# Shaping a minibinder against an ISAs1 family transposase

The starting design is a helical minibinder of 83 residues that lays its second helix across a mostly helical surface of an ISAs1 family transposase from Escherichia coli. Every structure and outcome here is a computed prediction, not a laboratory measurement.

Target sequence, possibly a single domain: MELKKLMEHISIIPDYRQPWKVEHKLSDILLLTICAVISGAEGWEDIENFGETHLDFLKQYGDFENGIPVHDTIARVVSCISPAKFHECFINWMRDCHS

Starting binder sequence: HFYKLLNNKKNAHVALKVGDYRMNLLMAKLGKVSIDVLKKKLEEVEKFIDKELSPEEAEKMKKELRREFEKAKKEIEERAAAQ

In silico complex, binder last:
């Protein structure tokens, strides 16, 4: 299973925000969130802490030159994505991971 | 540790199912998923875990997911009562 394939699936989700106003792309916030929740994060602060602890790992797959977004930003951005869309991304990712 | 979970095919499938459930748990805290839907998804993940993991690993994981569910349910109910 490869995180590059995950990034491909989540990168097609449109970001409603103005691109010049954001420090972190939607795909990068989703990468952080997904990795953290798989690892057992139970809330938005846990996700922020996961990002800070695993920054070097996350930089391999996403742009975190500005560090890790604060938990309120993570929650706000994720709240704009439907649960069905997240489920679709996980299903598509599982289908791509066949080795 | 995390990377090893994703690189093992069996563990990766469990990790993805658990991850999907945990995303729904977070969405439930935002009011976008009902507690009833979240419980159904928990039951589905528990069945999957029973098929894929040893009995000892499965019980440990299910206990963790159930604890997370009960904490989220309590938080959601307290928030609703405060409104």
């Amino acid at each position: 299973m490869e995180l590059k394939k995950l990034m491909e699936h989540i990168s097609i989700i449109p970001d409603y925000r103005q691109p010049w106003k954001v420090e972190h792309k939607l795909s990068d916030i989703l990468l952080l969130t997904i990795c953290a929740v798989i690892s057992g994060a139970e809330g938005w602060e846990d996700i922020e802490n996961f990002g800070e602890t695993h920054l070097d790992f996350l930089k391999q797959y996403g742009d975190f030159e500005n560090g890790i977004p604060v938990h309120d930003t993570i929650a706000r951005v994720v709240s704009c994505i439907s649960p069905a869309k997240f489920h679709e991304c996980f299903i598509n990712w599982m289908r791509d991971c066949h080795s | 540790h995390f990377y090893k979970l994703l690189n093992n095919k069996k563990n990766a499938h469990v990790a993805l199912k658990v991850g999907d459930y945990r995303m729904n748990l977070l969405m439930a805290k935002l009011g976008k998923v009902s507690i009833d839907v979240l419980k159904k998804k928990l039951e589905e993940v528990e069945k999957f875990i029973d098929k894929e993991l040893s009995p000892e690993e499965a019980e440990k994981m299910k206990k963790e997911l159930r604890r997370e569910f009960e904490k989220a349910k309590k938080e959601i109910e307290e928030r609703a009562a405060a409104q």

On binder helix 2, L16, M23 and M27 cover a hydrophobic strip that includes target F86, F90 and W93, while binder D20 hydrogen bonds to target H87. From helix 1, binder F2, Y3 and L6 rest against target I38, F57 and W93. From helix 4, binder R67 and K71 form salt bridges with target E42, which lies in a loop. Each trial applies its edits to the best design so far.

## The contact face of helix 2

What is the verdict on M27P for binding the target?

Prediction: Strongly unfavourable; binding drops sharply. Binder M27 lies against target V78, P83 and F86, and with proline there the binder cannot be placed reliably. Proline removes a long hydrophobic side chain and cannot donate a backbone hydrogen bond, so it probably harms both the packing and the helix.

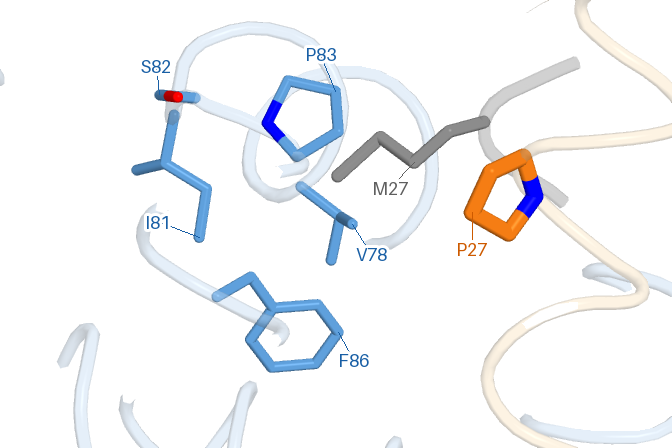
M27P beside target V78, P83 and F86, with the old side chain gray, the new one orange and target residues blue. The close-ups each come from a single predicted structure, whose polar contacts are dashed; only those that persist from model to model count as bonds in the text.

Is the variant with A12V, L16D and L26A expected to bind worse?

Prediction: Yes, far worse. Binder A12 has no stable contact, but L16 meets target F90, W93 and M94, and L26 meets target G43 and W44. The variant has no dependable pose. Burying aspartate's charge among hydrophobic residues is a plausible cause, though the three edits cannot be separated.

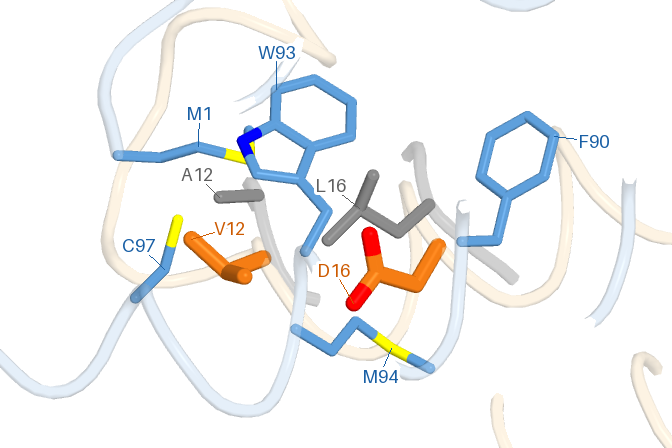
L16D and A12V, with the variant laid onto the earlier pose, near target F90, W93, M94 and C97.

Would R22T be preferred over the best design so far?

Prediction: No, the starting design binds better. Binder R22 leans on target V37, and threonine leaves the binder's placement uncertain. A short, branched side chain may lack the necessary reach, and it also suits a helix less well.

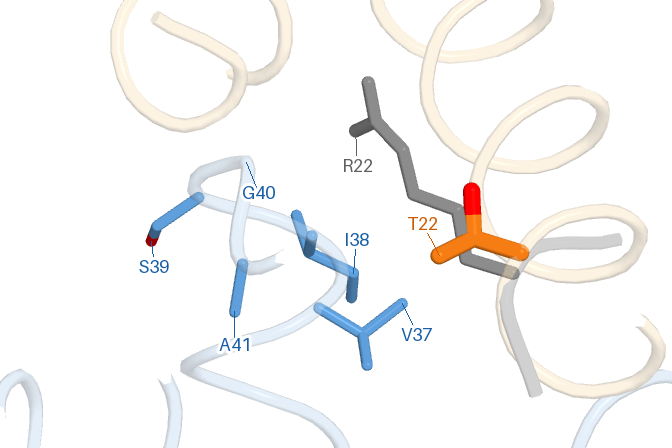
R22T near target V37, I38 and G40.

After N24Q, does predicted binding go down?

Prediction: No, it goes up instead. Binder N24 only grazes target P83, whereas glutamine hydrogen bonds to that residue's backbone. One extra methylene apparently brings the amide within reach. Although binder L26 loses contact with target G43, N24Q is carried forward.

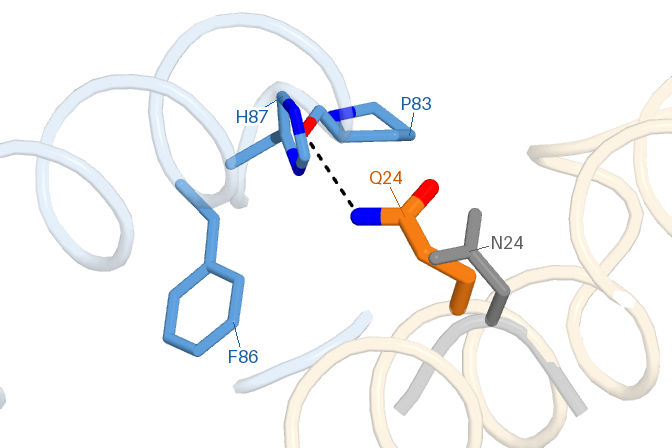
N24Q beside target P83, F86 and H87.

Would D20F, M23F and Q24L together make the binder better?

Prediction: Probably not; it looks worse. Binder F20 touches target F86, H87 and F90, but the hydrogen bonds from position 20 to target H87 and from position 24 to target P83 both disappear. Binder F23 trades target I34 and V37 for V78. The added hydrophobic surface seems not to repay these losses, though no single edit can be blamed.

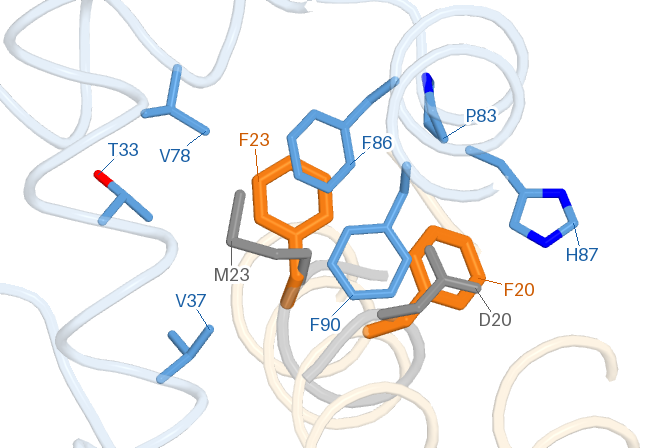
M23F and D20F among target T33, V78, F86, H87 and F90.

## The start of helix 2 and the flanking helices

How should H13P, L16I and E68Q together be judged for binding?

Prediction: Favourable; binding rises. Binder P13 rests on target M94, giving up histidine's hydrogen bond to target H98, and binder I16 adds target C97 to leucine's contacts. On helix 4, Q68 removes a negative charge beside target E42 and hydrogen bonds to the backbone of target G40. Reduced repulsion and fuller packing could both contribute, and proline is generally easier to accommodate near the start of a helix. All three edits are kept.

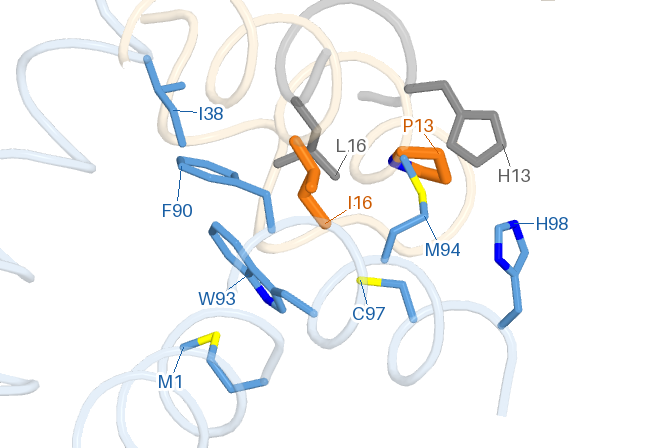
L16I and H13P near target F90, W93, M94, C97 and H98.

Is the F2L variant expected to bind the target worse?

Prediction: No, about equally. In this comparison both phenylalanine and leucine contact target I38 from helix 1, suggesting that an aromatic ring is not essential here. The binder retains F2.

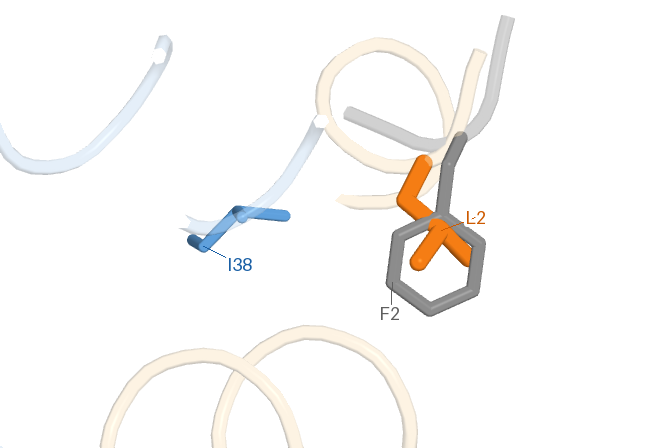
F2L beside target I38.

Would R67H be a better choice for engaging the target?

Prediction: No, the best design so far binds much better. Binder R67 on helix 4 forms a salt bridge with target E42, while histidine makes no lasting contact. Being shorter and mostly uncharged, it probably cannot replace that attraction.

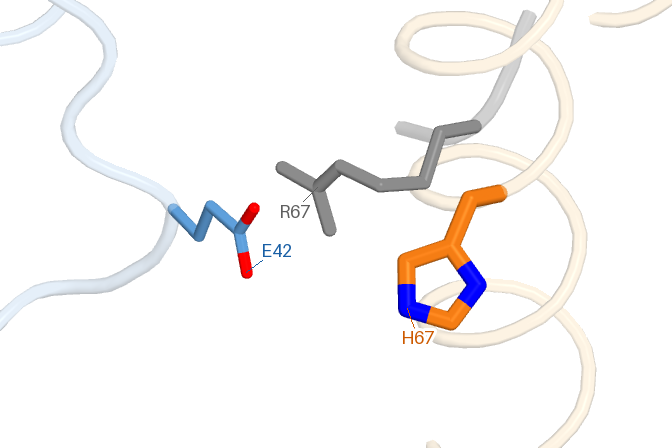
R67H near target E42.

## The hydrophobic strip and its edges

Does predicted binding fall with M23F alone?

Prediction: Yes, it falls steeply. Binder M23, in the middle of helix 2, fits among target T33, I34, F86 and F90. Phenylalanine picks up target V78 but loses I34 and F90. Binder M27 also parts from target F86, and binder Q68 loses its hydrogen bond. This pocket seems to suit a flexible chain better than a rigid ring.

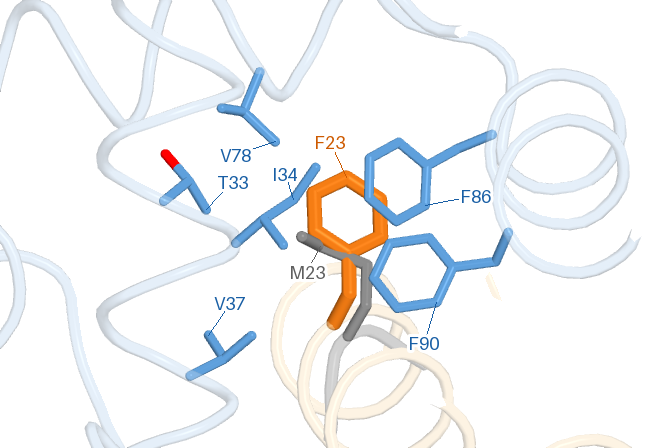
M23F among target T33, I34, V78, F86 and F90.

Would L6N improve the binder?

Prediction: Probably not; it looks far worse. On helix 1, L6 nestles against target L3, I38 and W93, whereas asparagine touches only target M1. The pose shifts, and binder I16 leaves target F90, W93 and C97. Leucine may therefore help seat the whole binder in a way that a polar amide cannot.

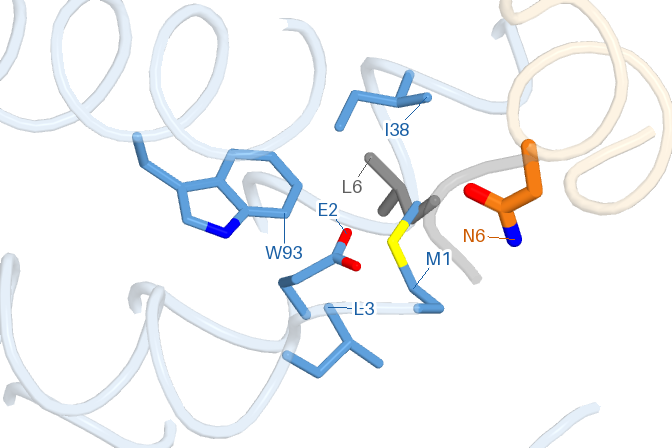
L6N near target M1, L3, I38 and W93.

What verdict does D20R earn for binding?

Prediction: Very unfavourable; binding goes far down. Arginine still lies against target H87 and F90, but aspartate's hydrogen bond to H87 is gone, as is the bond from binder Q24 to target P83. The site probably favors a short hydrogen bond acceptor over a long, positively charged donor.

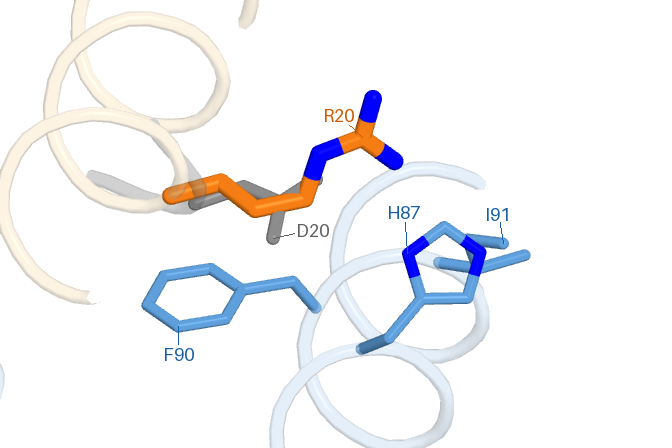
D20R beside target H87, F90 and I91.

Is D20I expected to weaken binding?

Prediction: Yes, greatly. Isoleucine keeps the contact with target F90 but loses target H87 altogether, and binder Q24 again loses its hydrogen bond. Despite the aromatic surroundings, hydrophobic contact at binder position 20 appears to be a poor substitute for a polar interaction.

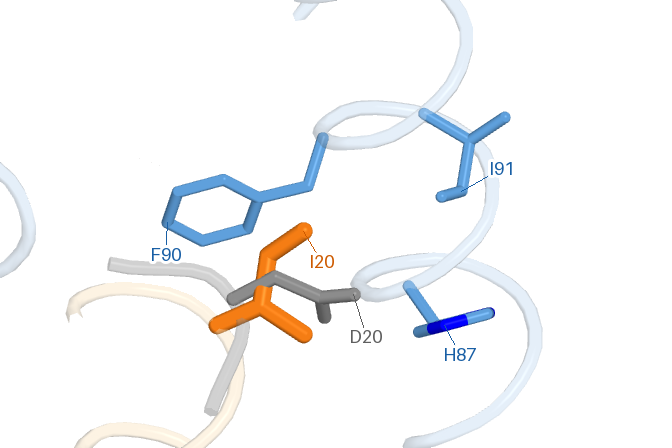
D20I beside target H87, F90 and I91.

Would the A12I variant be preferred over the best design so far?

Prediction: Yes, it binds better. Early in helix 2, alanine scarcely reaches target E2 and C97, while isoleucine settles against both. The larger side chain likely fills spare room at the edge of the interface. Binder K32 loses some packing against target S79, but A12I is carried forward.

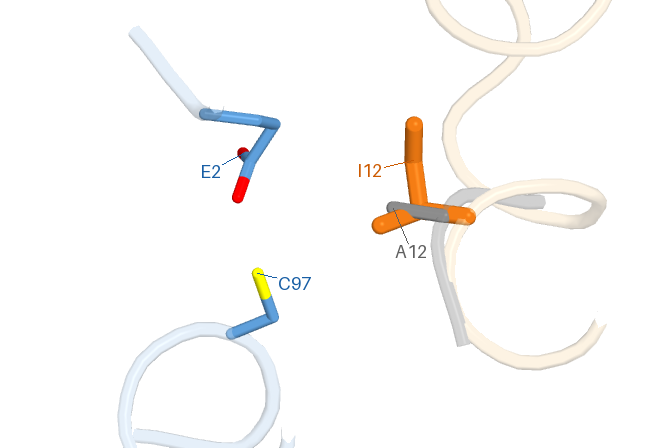
A12I beside target E2 and C97.

## Along helix 2 to the following loop

After A15S, I16W and D20E, does predicted binding decline?

Prediction: Yes, by a large margin. Binder S15 loses alanine's faint contact with target I38. Binder W16 touches target M94 and H98, abandoning F90, W93 and C97, and binder E20 meets target H87 without a hydrogen bond. Tryptophan may be too bulky and glutamate too long, but their separate effects are unknown.

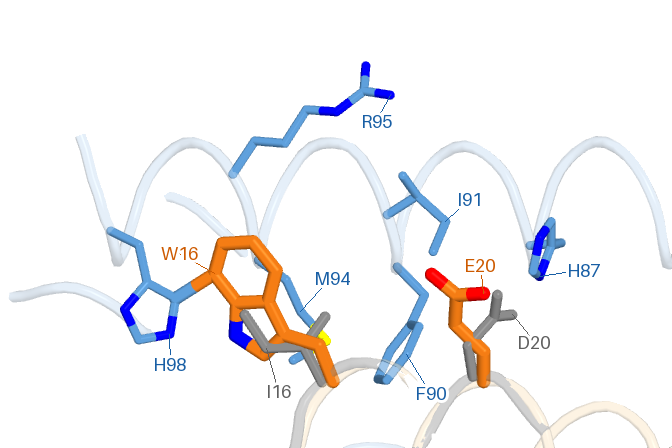
I16W and D20E, with the old binder laid onto the new pose, near target H87, F90, I91, M94 and H98.

Would D20N, L30H and R67N make a better binder?

Prediction: Probably not; it looks much worse. Binder N20 preserves the hydrogen bond to target H87, and binder H30 gains one to target W44 while leaving target S79. Binder N67 loses the salt bridge with target E42. That loss echoes R67H and could explain the drop, so this trial does not settle whether asparagine can serve at position 20.

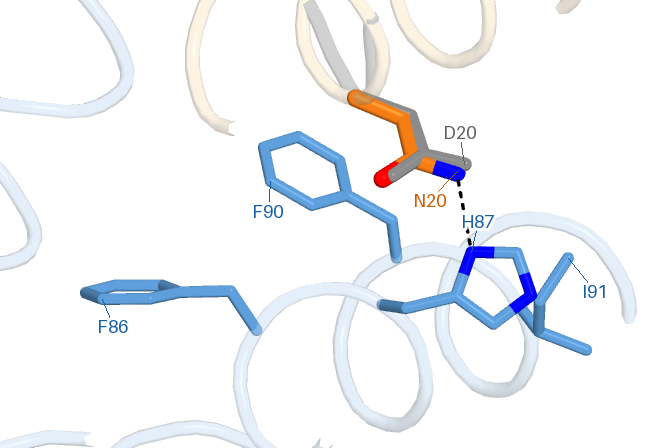
D20N near target F86, H87 and F90.

How do L5V, I16L and L30K rate for binding the target?

Prediction: Strongly unfavourable; binding falls a long way. On helix 1, V5 loses leucine's light touch on target I38. Binder L16 holds target W93 and M94 but not F90 or C97, and binder K30 keeps the contacts with target W44 and S79 while adding a charge. Thinner packing or that charge could be responsible; the return to leucine at position 16 is not tested alone.

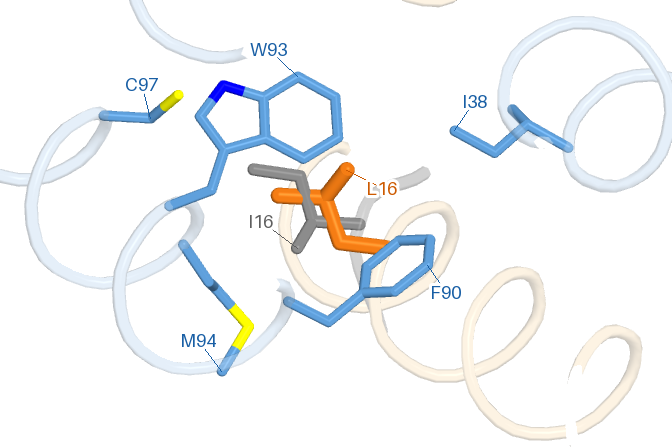
I16L among target F90, W93, M94 and C97.

Would P13F be favored over the best design so far?

Prediction: No; neither binds better. Phenylalanine extends proline's contact with target M94 to C97 and H98, while binder I12 loses its hold on target C97. The gains and the loss may simply offset each other. The binder keeps P13.

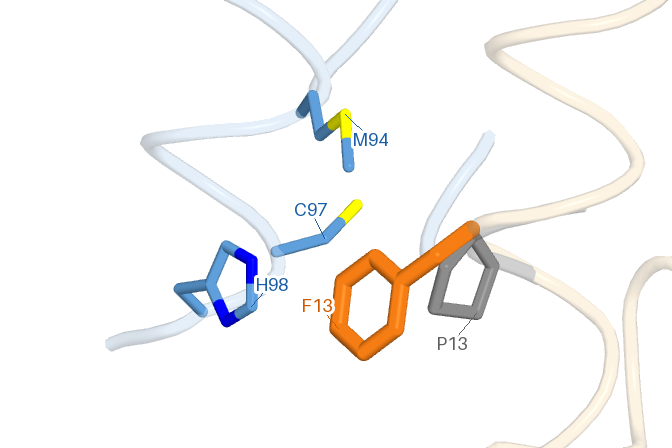
P13F beside target M94, C97 and H98.

With I12F, I16T and K32F, does predicted binding go down?

Prediction: Yes, sharply. Binder F12 exchanges target E2 for H98, and binder T16 retains only target M94. In the loop, binder F32 still touches target P83 but loses the hydrogen bond to the backbone of target S79. Reduced cover of the hydrophobic strip and the missing bond are both plausible causes.

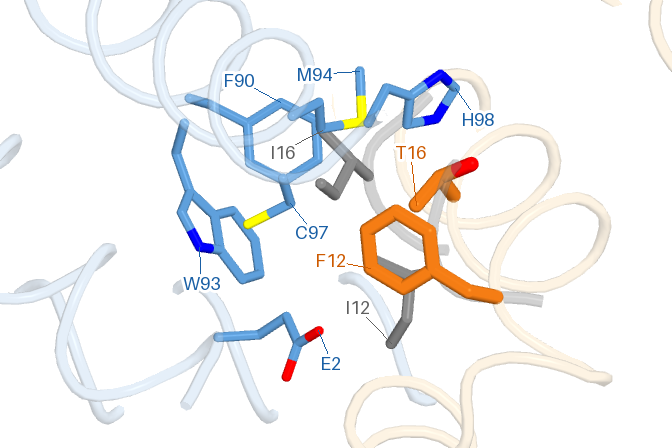
I16T and I12F near target E2, F90, W93, M94, C97 and H98.

Would D20S make the binder better?

Prediction: Probably not; it looks far worse. Serine touches target F90 but loses both the packing and the hydrogen bond with target H87. Being small and polar is apparently not enough, perhaps because the hydroxyl lacks aspartate's reach and charge.

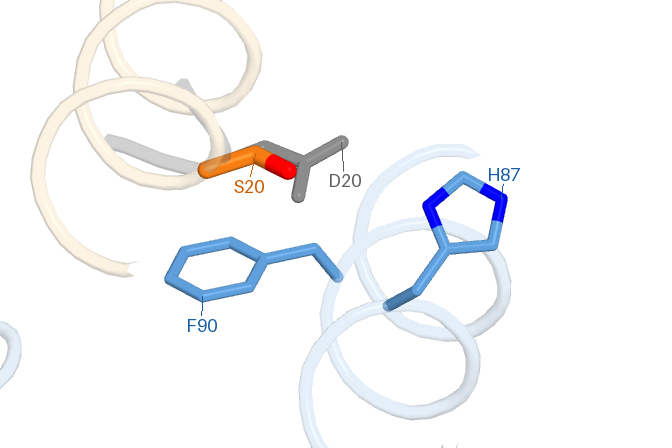
D20S beside target H87 and F90.

## The whole interface

The best design overall carries A12I, H13P, L16I, N24Q and E68Q. It is predicted to bind far better than the starting design, and its interface is modelled with confidence.

Final binder sequence: HFYKLLNNKKNIPVAIKVGDYRMQLLMAKLGKVSIDVLKKKLEEVEKFIDKELSPEEAEKMKKELRRQFEKAKKEIEERAAAQ

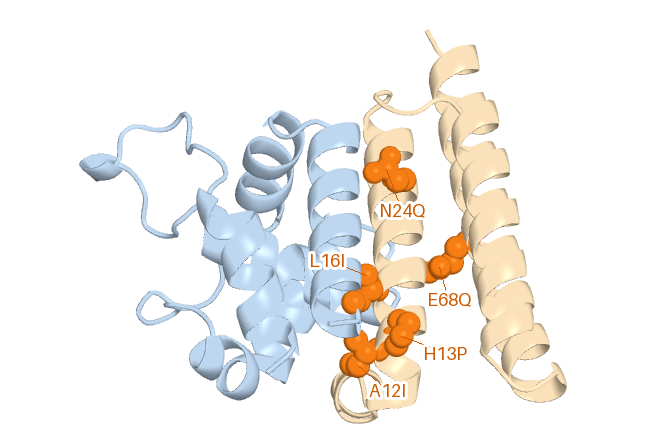
The final complex, with the target pale blue, the binder pale orange and side chains that differ from the start as orange spheres.

The predictions favor an unbroken helix 2 with well-fitted hydrophobic side chains: isoleucine at binder position 12 against target E2 and C97, isoleucine at 16 against target F90, W93 and M94, and methionines at 23 and 27 around target F86. The case for position 16 rests on combined edits. On helix 1, leucine at 6 appears to steady the pose. Binder positions 2 and 13 are more forgiving, accepting leucine and phenylalanine respectively.

Around this core, the predictions favor polar groups of suitable length and charge: aspartate at binder position 20 for target H87, glutamine at 24 for the backbone of target P83, and arginine at 67 for target E42. A neutral glutamine at binder position 68 fits the same picture, though it is never tested alone. They argue against proline at binder position 27, an aromatic ring at 23, a polar side chain at 6, threonine at 22, and edits that give up the hydrogen bond to target H87 or the salt bridge from binder R67 to target E42.